Scientist: The target is the large ribosomal subunit protein uL22c from Welwitschia mirabilis: MKTSTNKPNEEVRAFAKNIRMSAHKVRRVMDQIRGRPYAQAYILLKFLPYKACYPIFQLLNSAAANAKNNMSFKKELFVSRAEVNEATSSKRFHFRAKGRSFCIRKQTCHITIVLKQLPEQ

The starting antibody Fv, numbered sequentially along each chain, is: VH: QVQLQQPGAELVRPGASVKLSCKASGYTDDFQFLNWFKQRPDQGLEWIGRIVSSLDFEHYNQKFKDKAILTVDRSSSTAYMQLSSLTSEDSAVYYCTRFVLGKYTPKIQFYWGQGTSVTVSS VL: DVVMTQTPLSLPVSLGDQASISCRSSQTLDEFFSDDFLHWYLQKPGQSPKLLIYKASARDSGVPDRFSGSGSGTDFTLKISRVEAEDLGVYFCSQQLSRQDTFGGGTKLEIK

All structures and binding effects here are computed predictions, untested by experiment.

What do heavy Phe57→Tyr, light Phe33→Tyr and light Arg99→Gln do?

Colleague: The mutant scores level with the starting design, which remains the incumbent. Heavy Tyr57 keeps the packing on target Leu48 and Pro49. Light Tyr33 only grazes target Tyr54, where phenylalanine also met Lys46 and Phe57. Light Gln99 still touches target Pro49 but loses arginine's hydrogen bond to the Leu48 backbone.

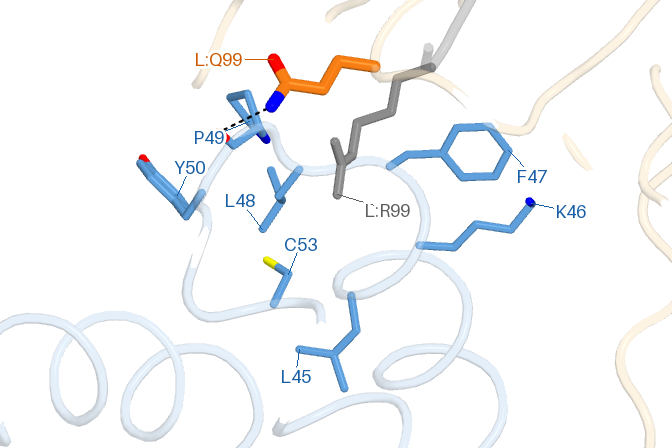
Light Arg99→Gln, old side chain gray and new orange, beside target Phe47, Leu48 and Pro49 in blue. Only one of the repeated predictions is pictured each time, with dashes for its possible hydrogen bonds; some don't hold up in repeat predictions, and the text doesn't count them.

Scientist: How about heavy Phe57→Trp and heavy Pro106→Ser?

Colleague: Predicted binding is about the same, so neither is kept. The antibody adopts a different pose, with heavy Trp57 on target Phe47 and Pro49 instead of Leu48 and Pro49. Heavy Ser106, in CDR-H3, trades packing on target Tyr42 for contact with Pro37 and a hydrogen bond to Glu76.

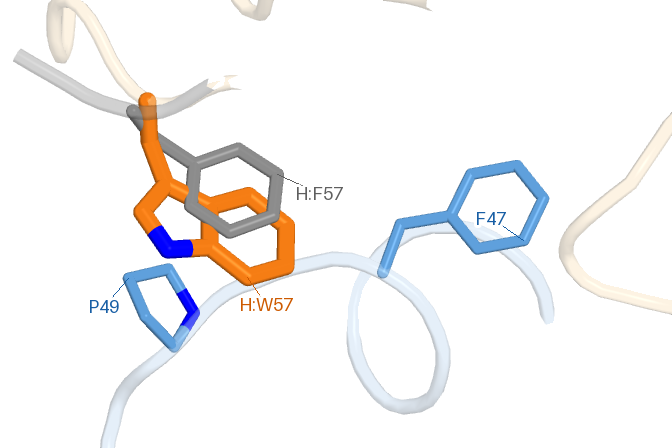
Heavy Phe57→Trp near target Phe47 and Pro49, with the old binder overlaid on the new pose.

Scientist: And heavy Val52→Ile, heavy Phe57→Tyr and light Phe33→Tyr?

Colleague: This mutant scores above the incumbent and replaces it. In CDR-H2, the longer heavy Ile52 packs against target Leu44, which valine only brushed, while heavy Tyr57 stays on target Leu48 and Pro49. Light Tyr33 leaves target Tyr54, keeps Lys46 and Phe57, and hydrogen-bonds to the backbone of Leu45 and Lys46. Fuller hydrophobic packing and the new hydroxyl may both contribute.

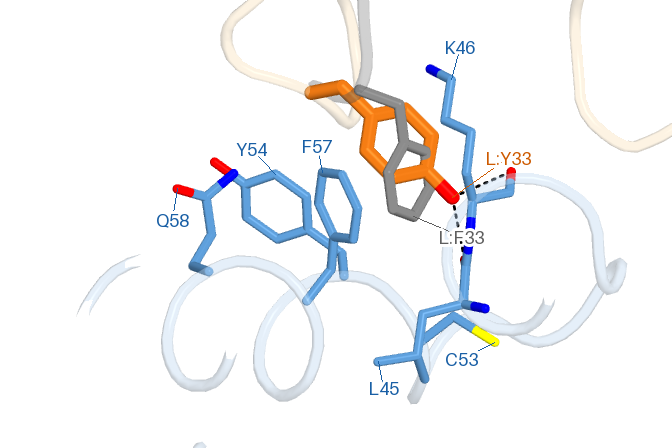
Light Phe33→Tyr with target Leu45, Lys46, Tyr54 and Phe57.

Scientist: What about heavy Lys103→Asp with heavy Pro106→Leu?

Colleague: Predicted binding is stronger, and both mutations carry forward. Heavy Leu106 packs on target Tyr38 and Tyr42, as proline does in the incumbent. Heavy Asp103 hardly reaches target Glu76, which lysine lay against. Those contacts don't explain the gain, but the loop may settle differently: heavy Tyr104 picks up target Tyr38 and Lys68.

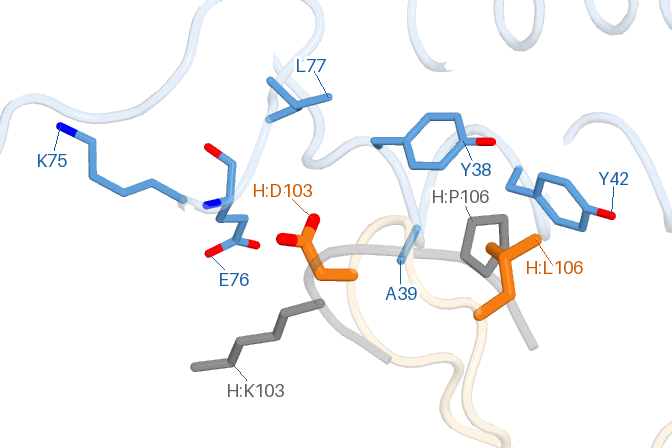
Heavy Pro106→Leu and Lys103→Asp near target Tyr38, Tyr42 and Glu76.

Scientist: What happens with heavy Phe33→Ala, light Ser34→Glu and light Ser98→Pro?

Colleague: The combination is computed to be favorable and becomes the incumbent. Neither serine had a steady contact, whereas light Glu34 packs on target Tyr54, and light Pro98, in CDR-L3, on target Phe47 and Pro49. Heavy Ala33 still touches target Ile43 and Phe47 despite its size. The pose shifts, bringing heavy Ile52 onto target Phe47 and Leu48 and taking heavy Phe31 off the target. The fit around that hydrophobic patch may be closer, though no single mutation can take the credit.

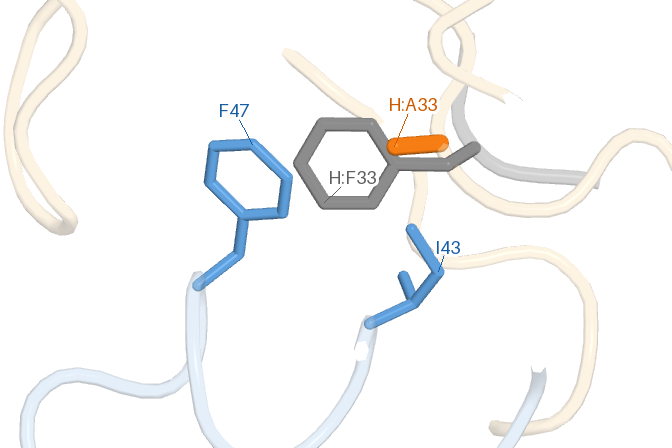
Heavy Phe33→Ala beside target Ile43 and Phe47, with the old binder overlaid on the new pose.

Scientist: How do heavy Asp103→Gln, Thr105→Ile and Leu106→Glu fare?

Colleague: They score on a par with the incumbent, which stays. Heavy Gln103 removes a negative charge near target Glu76, and heavy Ile105 gains packing on target Tyr38, Ala64 and Leu77. Heavy Glu106 swaps target Tyr38 and Phe73 for a salt bridge with Lys68. The light chain's lost contacts with target Lys51 and Tyr54 may offset these gains.

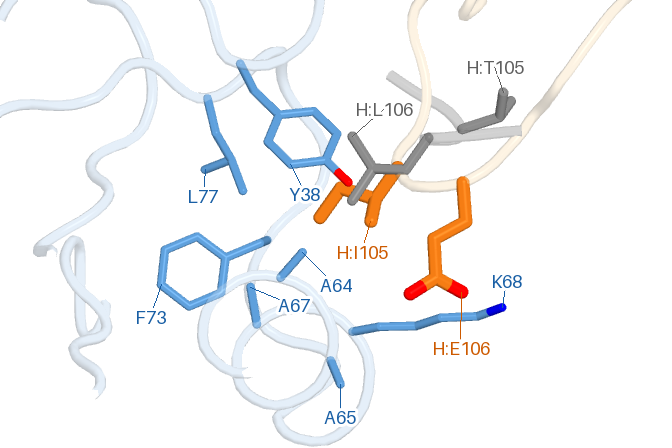
Heavy Leu106→Glu and Thr105→Ile near target Tyr38, Ala64, Lys68 and Leu77.

Scientist: And heavy Phe31→Tyr, heavy Leu101→Tyr and light Asp35→Leu?

Colleague: Predicted binding is much weaker. Heavy Tyr31 gains contacts around target Gln40, and light Leu35 packs on target Phe57. But heavy Leu101 nestled against target Tyr38, Ala39 and Tyr42, and tyrosine keeps only Ala39. Heavy Ala33 also loses target Ile43, so the added contacts seem to come at the expense of central ones.

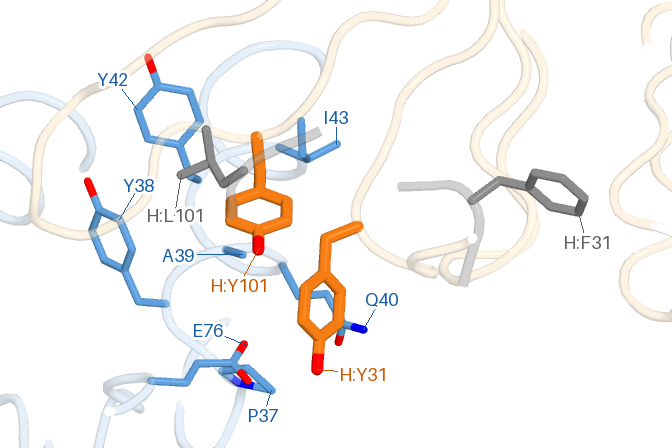
Heavy Leu101→Tyr and Phe31→Tyr near target Tyr38, Ala39, Gln40 and Tyr42.

Scientist: What about heavy Gln32→Tyr, Leu101→Asn and Leu106→Tyr?

Colleague: They are expected to hurt. The pose shifts, and heavy Tyr32 only skims target Ile43, where glutamine packed. Heavy Tyr106 moves from target Tyr38 and Phe73 to Asn61 and Ala65. Heavy Asn101 retains only target Tyr42, perhaps because a polar amide covers that surface less well than leucine.

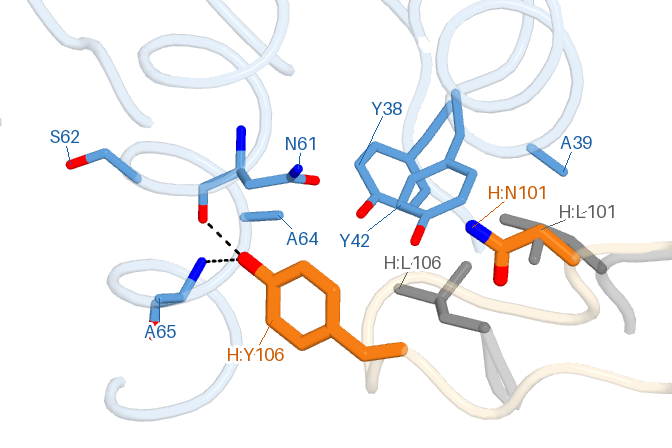
Heavy Leu106→Tyr and Leu101→Asn near target Tyr42, Asn61 and Ala65, with the old binder overlaid on the new pose.

Scientist: Suppose heavy Phe31→Tyr is paired with heavy Ser54→Asp?

Colleague: That mutant scores far below the incumbent. Heavy Asp54 gives up serine's contact with target Gln40 for a salt bridge to Arg36, while heavy Tyr31 reaches target Gln40. Heavy Gln32 and Ala33 both lose target Ile43. The salt bridge may be poor compensation, since charged groups must shed water to pair.

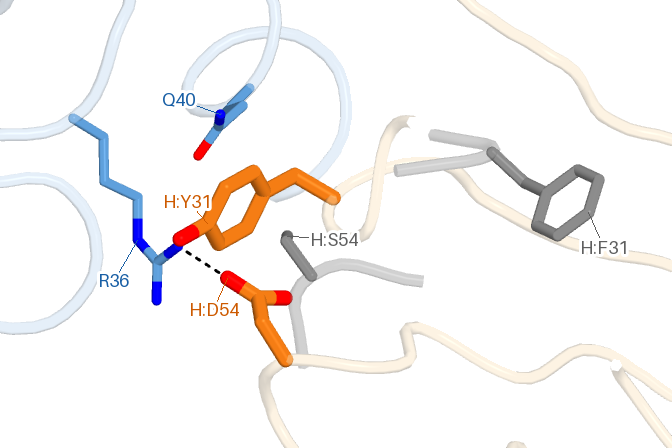
Heavy Ser54→Asp and Phe31→Tyr with target Arg36 and Gln40.

Scientist: And just heavy Leu101→Tyr with light Asp35→Leu?

Colleague: The pair is predicted to diminish binding sharply, even without the mutation at heavy 31. Heavy Tyr101 touches target Tyr38 and Tyr42 but loses Ala39, and light Leu35 finds no steady partner where aspartate grazed target Phe57. The ring may fit less well than leucine, though losing the aspartate could matter too.

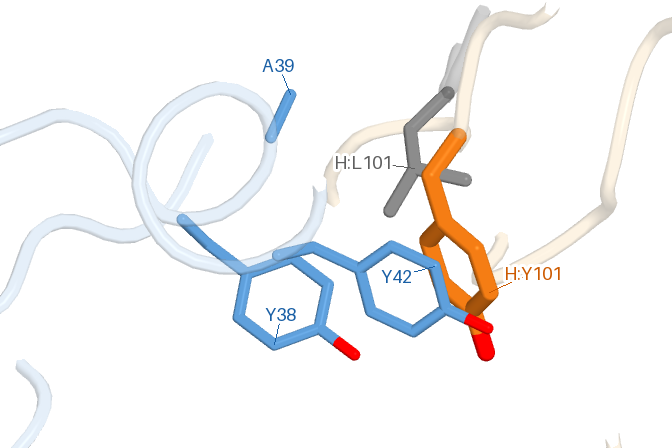
Heavy Leu101→Tyr beside target Tyr38, Ala39 and Tyr42.

Scientist: What do heavy Phe99→Gly and light Tyr33→Trp do?

Colleague: They are computed to be strongly unfavorable. Heavy Phe99, in CDR-H3, packs against target Tyr42, Ile43 and Phe47; glycine leaves only a faint touch on Ile43, and the pose shifts. Light Trp33 reaches target Lys46 and Phe57, where the incumbent's tyrosine merely brushes Tyr54. Removing the central ring probably outweighs that gain.

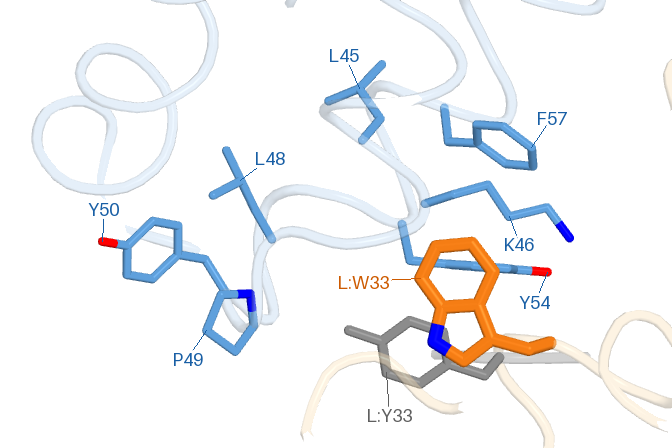
Light Tyr33→Trp with target Lys46, Tyr54 and Phe57.

Scientist: How about heavy Leu106→Phe, light Pro98→Arg and light Arg99→Lys?

Colleague: Predicted binding is weaker. Heavy Phe106 keeps target Tyr38 and exchanges Phe73 for Ala64, Lys68 and Leu77. Light Arg98 hydrogen-bonds to the target Leu48 backbone but loses proline's packing on Phe47. Light Lys99 lacks arginine's packing and backbone hydrogen bond at target Pro49, so a looser CDR-L3 is a plausible cause.

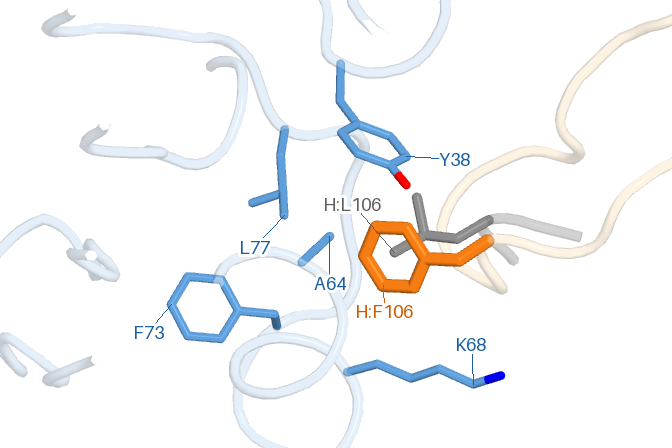
Heavy Leu106→Phe near target Tyr38, Ala64, Lys68 and Leu77.

Scientist: And heavy Asp30→Glu with light Gln96→Glu?

Colleague: This mutant scores below the incumbent. Heavy Glu30 loses a marginal contact with target Gln40. Light Glu96 stays on target Phe47 and forms a salt bridge with Lys46, replacing glutamine's backbone hydrogen bond there. Heavy-chain packing on target Ile43 and Leu48 thins, so the charge pair may come with a poorer overall fit.

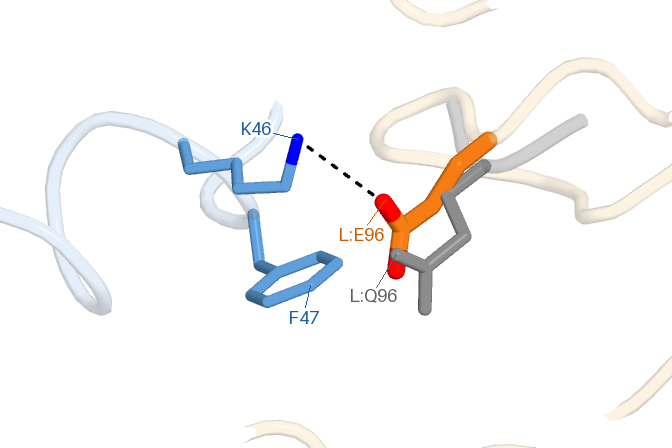
Light Gln96→Glu beside target Lys46 and Phe47.

Scientist: What about heavy Asp30→Thr, heavy Leu55→Asn and light Phe32→Gly?

Colleague: Predicted binding holds about steady, and the incumbent stays. Heavy Thr30 has no stable contact, and heavy Asn55 keeps target Leu44 but loses Leu48. Light Gly32 gives up the ring's packing on target Met21, Lys51 and Tyr54, yet makes backbone hydrogen bonds with Tyr54 and Gln58, which may compensate.

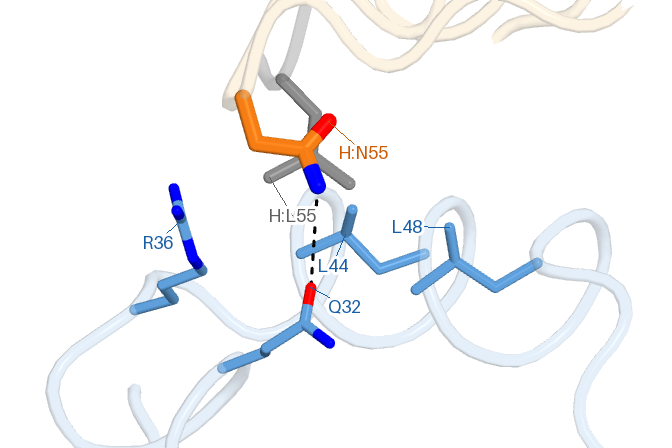
Heavy Leu55→Asn near target Leu44 and Leu48.

Scientist: How do heavy Tyr57→Val, heavy Leu106→Tyr and light Glu34→Gln compare?

Colleague: They score about even and are not kept. Heavy Val57 loses target Leu48 and Pro49, and light Gln34 loses target Tyr54. Possibly balancing this, heavy His59 reaches target Pro49, while heavy Tyr106 packs on target Tyr38 and Leu77 and hydrogen-bonds to the latter's backbone.

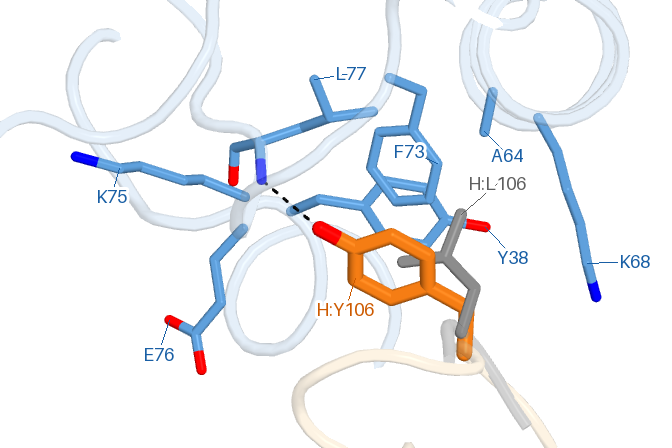
Heavy Leu106→Tyr near target Tyr38, Phe73 and Leu77.

Scientist: And heavy Ile52→Val, Asp103→Asn and Leu106→Met?

Colleague: They are expected neither to help nor to hurt, leaving the incumbent in place. Heavy Val52 loses isoleucine's firm packing on target Phe47 and Leu48. Heavy Asn103 rests against target Glu76 without a like charge, and flexible heavy Met106 spreads over target Tyr38, Ala64, Lys68 and Leu77. These effects may cancel.

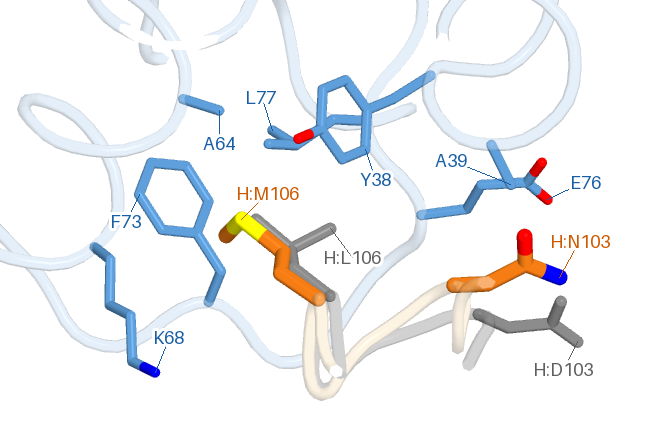
Heavy Leu106→Met and Asp103→Asn near target Tyr38, Lys68, Glu76 and Leu77.

Scientist: What happens with heavy Ala33→Asn, Tyr57→Gln and Phe99→Asp?

Colleague: Predicted binding is far weaker. Heavy Asn33 keeps alanine's contacts with target Ile43 and Phe47, and heavy Gln57 trades target Leu48 and Pro49 for a hydrogen bond to Tyr50. Heavy Asp99 loses target Tyr42 and scarcely reaches Ile43 and Phe47. As with glycine, the missing ring is a likely cause, and a charge suits this nonpolar surface poorly.

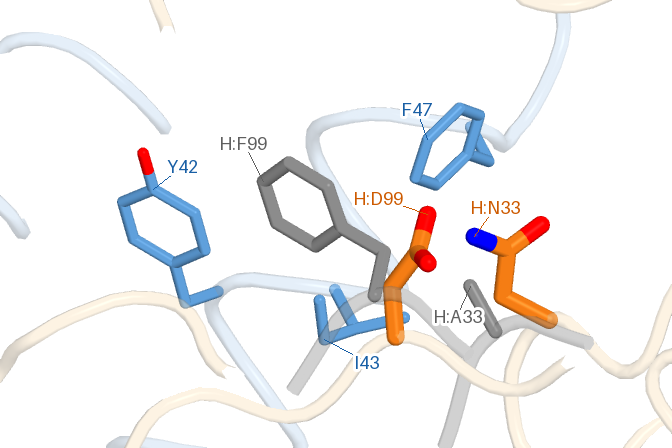
Heavy Phe99→Asp and Ala33→Asn beside target Tyr42, Ile43 and Phe47.

Scientist: Which design comes out best?

Colleague: The one carrying heavy Phe33→Ala, Val52→Ile, Phe57→Tyr, Lys103→Asp and Pro106→Leu, with light Phe33→Tyr, Ser34→Glu and Ser98→Pro. It scores far above the start, with moderate confidence in its predicted interface. Its sequence is: VH: QVQLQQPGAELVRPGASVKLSCKASGYTDDFQALNWFKQRPDQGLEWIGRIISSLDYEHYNQKFKDKAILTVDRSSSTAYMQLSSLTSEDSAVYYCTRFVLGDYTLKIQFYWGQGTSVTVSS VL: DVVMTQTPLSLPVSLGDQASISCRSSQTLDEFYEDDFLHWYLQKPGQSPKLLIYKASARDSGVPDRFSGSGSGTDFTLKISRVEAEDLGVYFCSQQLPRQDTFGGGTKLEIK

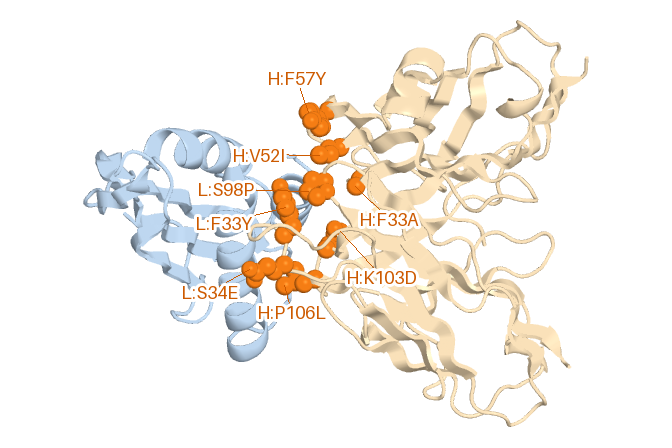
The final complex, target pale blue and binder pale orange, with side chains that differ from the start as orange spheres.

Scientist: So what does this target want from a binder?

Colleague: The predictions favor close, largely nonpolar packing on the target's helical face from Tyr38 to Phe47 and the adjoining Leu48 and Pro49. That means an aromatic ring at heavy 99, leucine at heavy 101, a small residue at heavy 33, an aliphatic one at heavy 52 and proline at light 98. Light Gln96 and Arg99 supply polar groups for backbone hydrogen bonds at target Lys46 and Pro49. Heavy 57, 103 and 106 appear more tolerant.

These preferences are inferences, since the mutations come in groups. With that caution, the predictions argue against stripping the ring from heavy 99, putting tyrosine or asparagine at heavy 101, and adding salt bridges or peripheral contacts at the cost of packing on target Ile43 and Leu48.